# Side-chain edits to a nanobody against an EF-hand domain-containing protein

The target was an EF-hand domain-containing protein from Gammaproteobacteria, possibly a single domain of it: MYRVTLVCKGLNHSVGSKVSNYILEEFKEHRNWHINPQCKWLNNILKFTSETDFDDDGQATLDEFGDCLVACVEDYCDSKITIESVEKVGRGI

The starting nanobody, numbered sequentially rather than by an antibody scheme, was: QVQLVESGGGLVQAGGSLRLSCAASGYSLDDFPMGWFRQAPGKEREGVAAMSALTGKLLYADSVKGRFTISRDKGKNTVYLQMDSLKPEDTATYYCAALEKTSSGTLEFQWGQGTQVTVSS

Predicted complex (target, then binder):
Amino acid sequence: MYRVTLVCKGLNHSVGSKVSNYILEEFKEHRNWHINPQCKWLNNILKFTSETDFDDDGQATLDEFGDCLVACVEDYCDSKITIESVEKVGRGI
Amino acid sequence: QVQLVESGGGLVQAGGSLRLSCAASGYSLDDFPMGWFRQAPGKEREGVAAMSALTGKLLYADSVKGRFTISRDKGKNTVYLQMDSLKPEDTATYYCAALEKTSSGTLEFQWGQGTQVTVSS
Repeated sequence: MYRVTLVCKGLNHSVGSKVSNYILEEFKEHRNWHINPQCKWLNNILKFTSETDFDDDGQATLDEFGDCLVACVEDYCDSKITIESVEKVGRGI
Repeated sequence: QVQLVESGGGLVQAGGSLRLSCAASGYSLDDFPMGWFRQAPGKEREGVAAMSALTGKLLYADSVKGRFTISRDKGKNTVYLQMDSLKPEDTATYYCAALEKTSSGTLEFQWGQGTQVTVSS
């Protein structure tokens, strides 16, 4: 299983928390092949983490996140998203 | 590198219609999520309509639902914003944007120069 961590910078301070909550709910409801999705807004940085069985370079997670960010039509603004890390992780003990 | 050019703005009376165009060069618009944004003087830039790259799903701000339609022409590599039942509060500079994947694997917005839409009462 691969854990991908994304960093999104450039969101307006006033919308960061709303965007974070929307993305988390979208992944939980409509993108359930992502396991343990987390999305946090702190210090003007949006940090997203999820796990899949197949995304060993983070590109699929990046594309899904980007598509999800655009879906926040009213609440997002100009931003830059980078892959912070991709880690190979176990499924429990 | 993606280059985006908007056109079709102008002056129109309330209740009228305009069609904005966004022509892309450098890459296919099918590869990136696309959106239309607008900015009125003294206000923050806001999203108006968007098109998913992965699903083709169309998304709209609540303020424009039922009045605006985003669409594309693959043969012309062009995205459109059809604006019907225009109101004075729709007056703004309208921008086309694409969320482009760079060669470094980063997603960054690419913006057009904007086109002015003015709706008179």

All structures and outcomes described here were predicted by modelling, and none was checked by experiment.

## CDR2 and the target helix

Round 1 introduced S52T in CDR2, where the serine formed a hydrogen bond with D67 on a target helix. The edit was computed to be favorable and entered the parent sequence. T52 packed against D67 instead, and the backbone of binder T55 gained a hydrogen bond to that aspartate, although binder G47 lost its backbone bond with target V73. The added methyl group may have helped settle the loop around D67.

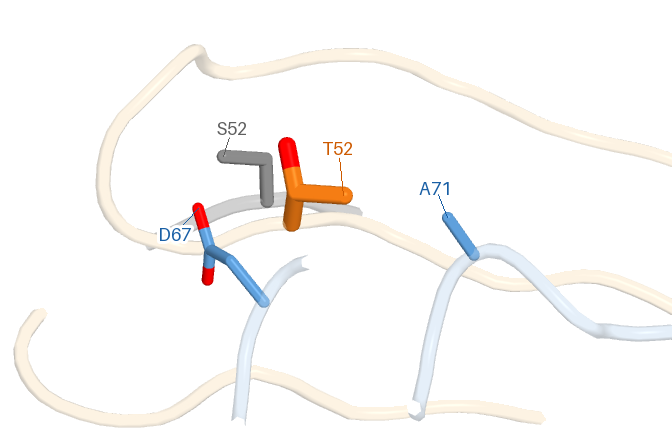
S52T beside target D67 and A71, with the old side chain in gray, the new one in orange and target residues in blue. The close-ups each come from a single predicted structure, whose polar contacts are dashed; some don't hold up in repeat predictions, and the text doesn't count them.

## The CDR3 strand pairing and nearby contacts

Round 2 combined T55N/L107V. T55 supplied the backbone bond to target D67, while L107 in CDR3 packed against target L62 and I81 and paired its backbone with that of I81, a strand residue. The pair was computed to be strongly unfavorable, and no reliable complex emerged. Valine may have been too short to reach between helix and strand, though T55N could also have contributed.

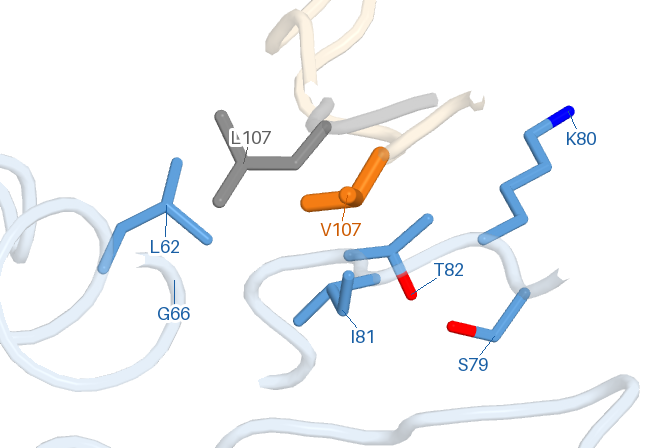
L107V, overlaid on the parent's pose, with target L62, I81 and neighboring residues.

In round 3, A50L/E108Q altered a CDR2 alanine resting on target V70 and V73 and a CDR3 glutamate that formed a salt bridge with target K80. This variant was computed to be unfavorable. L50 kept only V70, Q108 merely grazed S79 and K80, and binder A61 and D62 lost their contacts with target E74. Either the lost charge pair or displacement by the bulkier leucine could have been responsible.

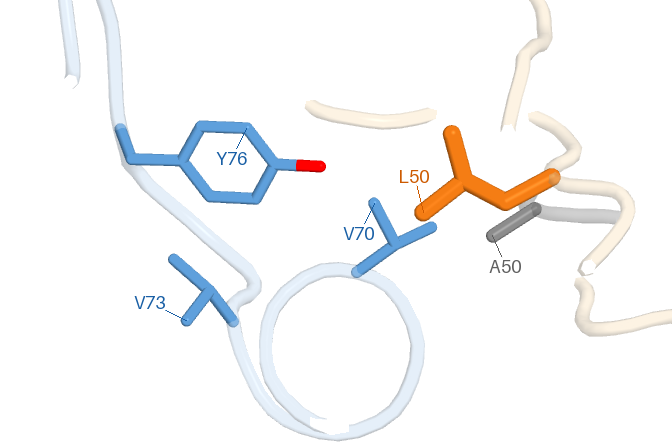
A50L near target V70, V73 and Y76.

Round 4 tested M34V/L107E, replacing a CDR1 methionine that only brushed target V70 and the leucine lying against target L62 and I81. The result was computed to be highly unfavorable, with no dependable binding mode. Burying a carboxylate among nonpolar side chains is costly, which made L107E the likelier cause.

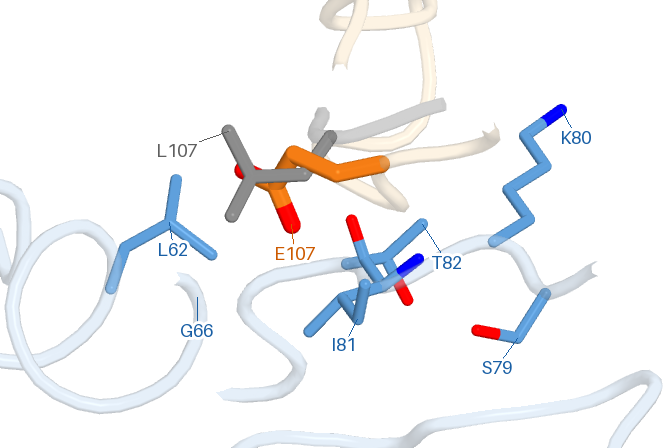
L107E, overlaid on the parent's pose, with target L62, G66 and S79 to T82.

Round 5 changed the same leucine alone, placing L107Y at the contact with target L62 and I81. It too was computed to be strongly unfavorable, and the binder could not be placed with confidence. Here the loss belonged to position 107 itself, where a large ring with a polar tip probably fitted poorly.

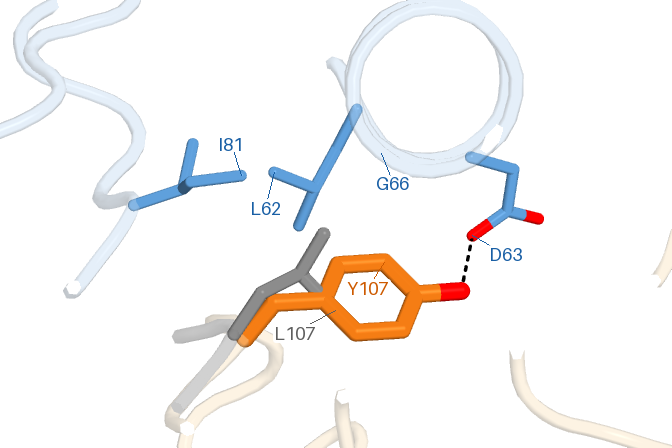
L107Y among target L62, D63, G66 and I81.

## Polar positions in CDR3

Round 6 paired L29I/K101R. L29 in CDR1 had no persistent target contact, whereas K101 in CDR3 formed a hydrogen bond with target Q59 and a salt bridge with target D63. The combination was computed to be favorable, and both edits joined the parent sequence. R101 preserved both interactions and also packed against Q59, while I29 stayed off the interface. The broad guanidinium group plausibly covered this part of the helix better, but an indirect effect of I29 could not be excluded.

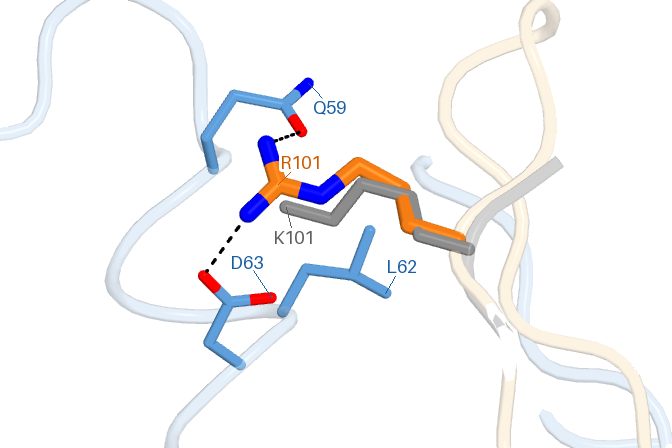
K101R with target Q59, L62 and D63.

Round 7 applied A50L/T106D to the alanine on target V70 and V73 and a threonine that packed against target K80. Computed to be strongly unfavorable, the variant yielded no credible complex. Aspartate might have been expected to suit the nearby lysine, but it lacks threonine's methyl group and is less suited to an extended backbone. Because A50L had already appeared in an unfavorable variant, the blame could not be apportioned.

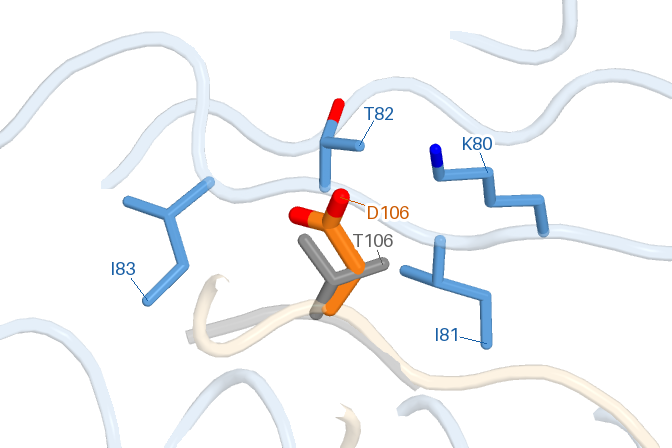
T106D alongside target K80, I81, T82 and I83.

## Packing along the helix and at the strand's end

In round 8, P33T/L54F replaced a CDR1 proline lying on target D67 and V70 and a CDR2 leucine that covered target D63, E64 and D67. The edits were computed to be markedly unfavorable. T33 still touched V70 and gained a hydrogen bond to D67, while F54 kept its backbone bond to D67 but packed only against E64. Binder A50, A53 and L59 each lost a contact as well. The new hydrogen bond apparently did not compensate for a looser fit along the helix.

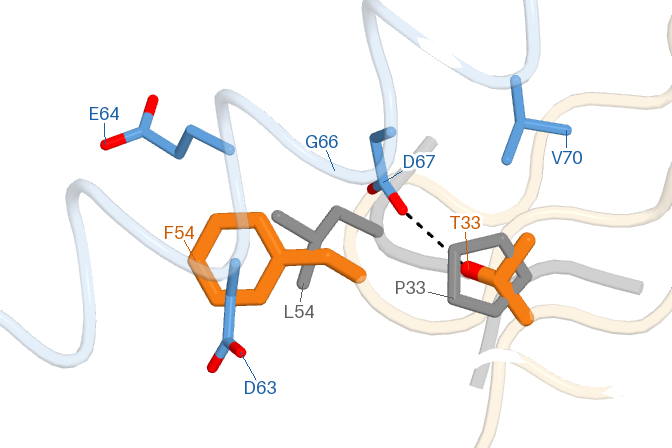
P33T and L54F facing target D63, E64, G66, D67 and V70.

Round 9 examined A50I/G105M, at the alanine on target V70 and V73 and a CDR3 glycine that only skimmed target Q59, L62, T82 and I83. The pair was computed to be neutral and was not retained. I50 kept both valine contacts, and M105 packed against I83 and formed a backbone bond with it. Binder T55 and R101 gained hydrogen bonds, while binder L59 lost target V73. Both edited sites evidently had room for more bulk, but the added contacts brought no net benefit.

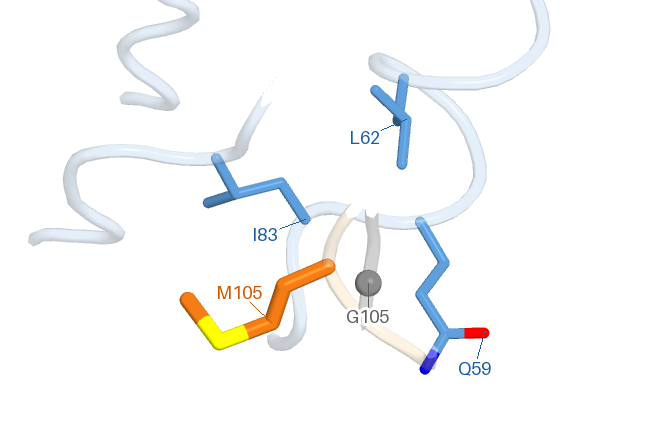
G105M near target Q59, L62 and I83.

Round 10 made A53K/L54I in CDR2. Both original residues bonded to target D67 through their backbones, and L54 also packed against D63, E64 and D67. This variant was computed to be essentially neutral, so the parent sequence stood. K53 and I54 reproduced the same contacts, probably because backbone bonds can survive a change of side chain and isoleucine resembles leucine. The lysine found no salt bridge despite the acidic surface nearby.

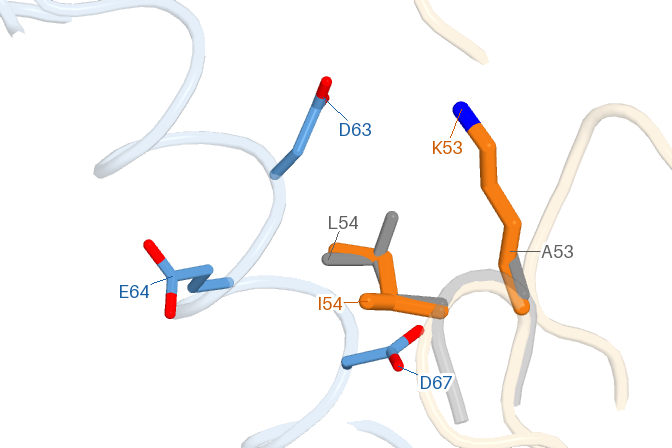
A53K and L54I beside target D63, E64 and D67.

## The nonpolar face of CDR3

Round 11 introduced R101T/F109D. R101 engaged target Q59 and D63, and F109 lay across target V70 and the stretch from Y76 to S79. The change was computed to be severely unfavorable, leaving no trustworthy pose. Threonine could not replace the salt bridge, and aspartate put a negative charge near target D78 in place of a broad aromatic surface. Either might have sufficed.

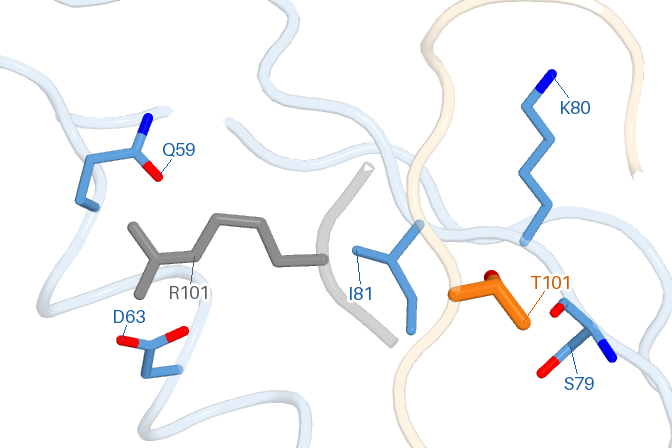
R101T, overlaid on the parent's pose, with target Q59, D63 and S79 to I81.

In round 12, L99V/L107F changed two leucines that shared target I81, with L99 also touching G66 and V70, and L107 touching L62. The pair was computed to be strongly unfavorable, and its placement on the target was uncertain. Shrinking one side chain while enlarging the other preserved nonpolar character but presumably spoiled the complementary shape.

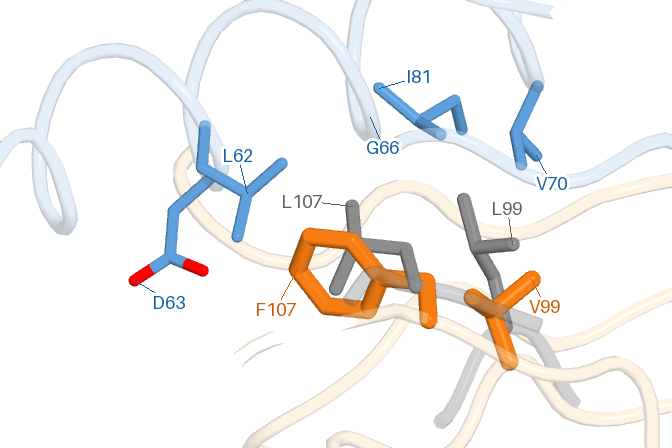
L99V and L107F, overlaid on the parent's pose, with target L62, D63, G66, V70 and I81.

Round 13 tried T106S/L107F, at the threonine on target K80 and the leucine on target L62 and I81. Again the outcome was computed to be highly unfavorable, although this time a complex could be modelled. S106 shifted to T82, and F107 kept the leucine's contacts while adding D63 and G66. However, binder L99 lost target I81, binder F109 lost target S79, and binder L59 lost target V73. The ring may have gained its contacts by pushing its neighbors away.

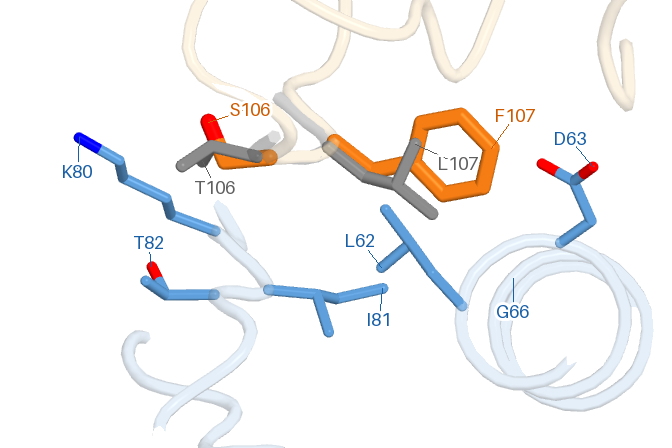
T106S and L107F with target L62, D63, G66 and K80 to T82.

## Contacts around target D67 and V70

Round 14 brought together P33D/A53S, replacing the proline on target D67 and V70 and the alanine whose backbone bonded to D67. These edits were computed to be strongly unfavorable and gave no well-defined complex. Since position 53 had accepted lysine, suspicion fell mainly on D33, which removed the proline ring and would have placed one carboxylate beside another.

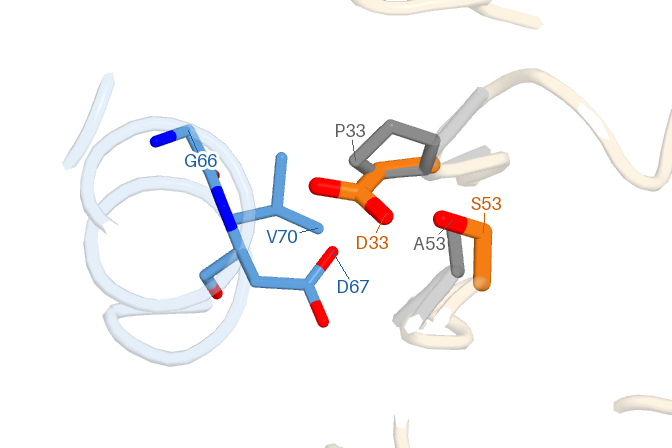
P33D and A53S, overlaid on the parent's pose, with target G66, D67 and V70.

Round 15 tested L99F/E108R. L99 rested on target G66, V70 and I81, and E108 by then packed against target K80 without a salt bridge. The variant was computed to be very unfavorable, with no convincing pose. Phenylalanine may have crowded the helix, and arginine may have been repelled by K80.

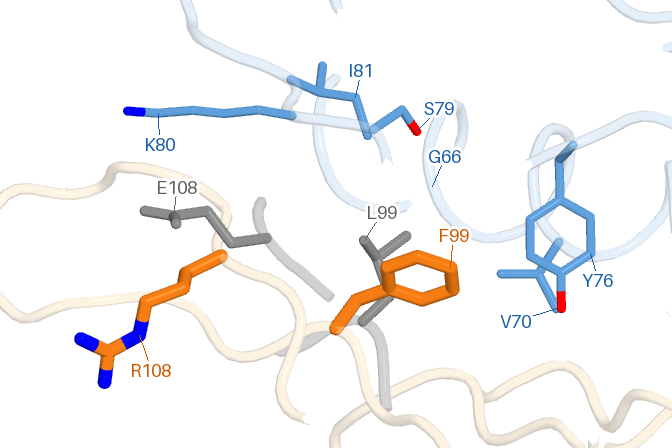
L99F and E108R, overlaid on the parent's pose, with target G66, V70, Y76 and S79 to I81.

In round 16, L54S/E108T shortened the leucine covering target D63, E64 and D67 and the glutamate against target K80. Together they were computed to be strongly unfavorable. S54 kept the backbone bond to D67 and added a side-chain bond but lost its packing, while T108 still touched K80. Binder R101 gained target L62, yet binder T55, L59 and L99 lost their respective contacts with target D67, V73 and I81. As in round 8, an extra bond to D67 seemed a poor exchange for packing, though E108T may have shared the cost.

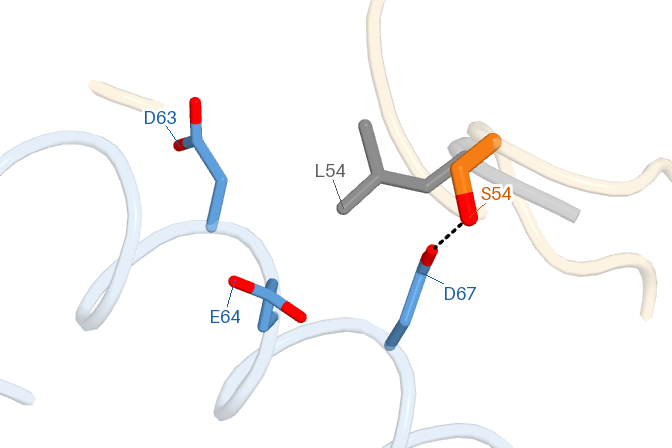
L54S beside target D63, E64 and D67.

Round 17 made the single edit F109Y, at the ring spanning target V70 and Y76 to S79. It was computed to be strongly unfavorable, and no reliable pose remained. With only a hydroxyl added, the result suggested a snug site offering neither space nor a partner for that group.

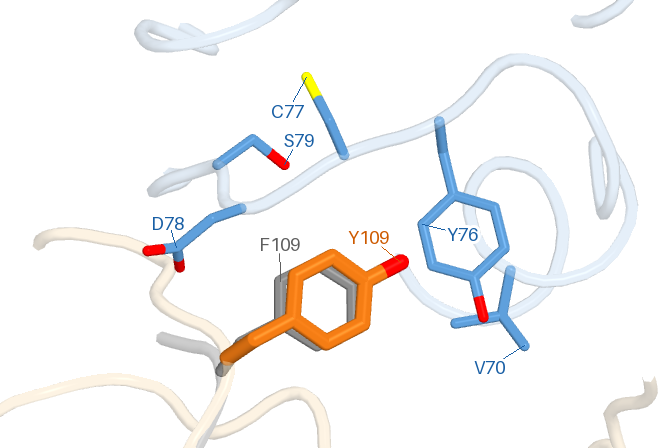
F109Y with target V70, Y76, C77, D78 and S79.

Round 18 revisited the threonine packed against target D67 with T52M. This edit was computed to be unfavorable. M52 kept D67 and reached target A71, but binder T55 lost its backbone bond to D67 and binder L59 lost target V73. The longer chain probably disturbed the loop arrangement that threonine had supported.

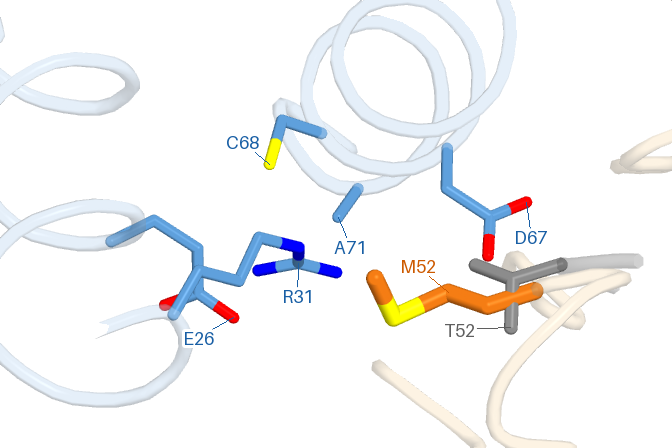
T52M with target E26, R31, D67, C68 and A71.

## The margins of the interface

Round 19 combined K57D/G105D. K57 in CDR2 only grazed target E26, and G105 lay loosely near target Q59, L62, T82 and I83. The pair was computed to be favorable and was adopted. D57 had no persistent contact, while D105 packed against I83 and paired with its backbone, and the hydrogen bond from binder R101 moved to the backbone of target Q59. A longer strand pairing may have helped, but M105 had made the same contacts in a neutral variant, so the contacts alone did not explain the gain.

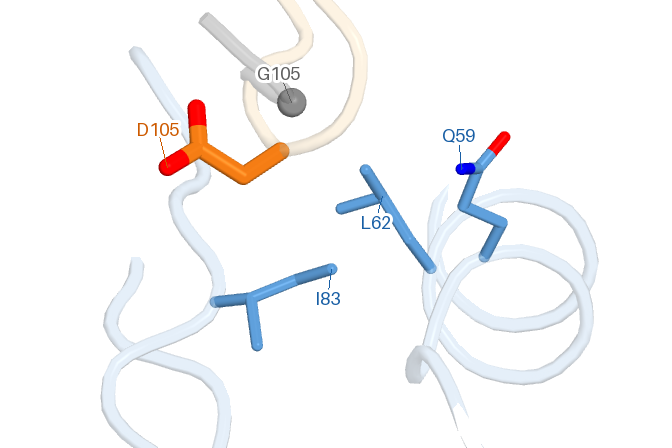
G105D near target Q59, L62 and I83.

## What the target favors

The best design carried L29I/S52T/K57D/K101R/G105D. It had a confidently modelled interface and was computed to be much more favorable than the starting nanobody.

Its sequence was: QVQLVESGGGLVQAGGSLRLSCAASGYSIDDFPMGWFRQAPGKEREGVAAMTALTGDLLYADSVKGRFTISRDKGKNTVYLQMDSLKPEDTATYYCAALERTSSDTLEFQWGQGTQVTVSS

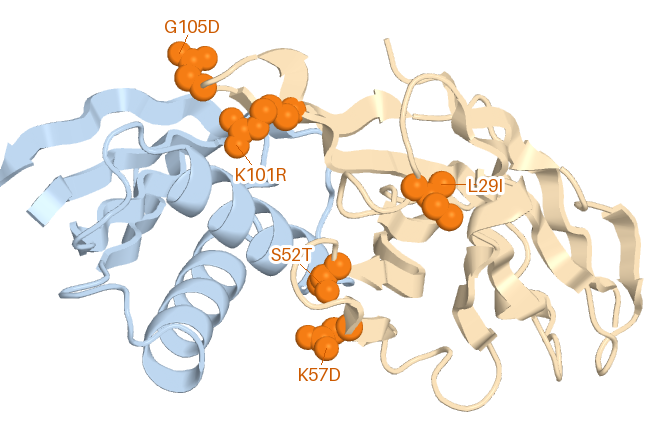
The final complex, with the target in pale blue, the binder in pale orange and the side chains that differ from the start as orange spheres.

The predictions favored a closely fitted nonpolar CDR3. Binder L99 and L107 covered target L62, G66, V70 and I81, and binder F109 lay over target V70 and C77 to S79. Every variant that altered one of these three was strongly unfavorable, and single edits showed that tyrosine suited neither 107 nor 109. Binder positions 105 and 107 also paired their backbones with target I83 and I81. Around this core, the preferred designs had a long cation at 101 for target Q59 and D63, with T106 and E108 along target K80.

On the helix, the models favored a compact threonine at binder position 52 and backbone bonds from positions 53 to 55 converging on target D67, flanked by proline at 33 and leucine or isoleucine at 54. Positions 50, 53 and 105 tolerated some larger side chains, and the acidic residues at 57 and 105 were beneficial as a pair. The predictions argued against resizing the core side chains, placing charge among them or a carboxylate at 33, and giving up packing for an additional hydrogen bond.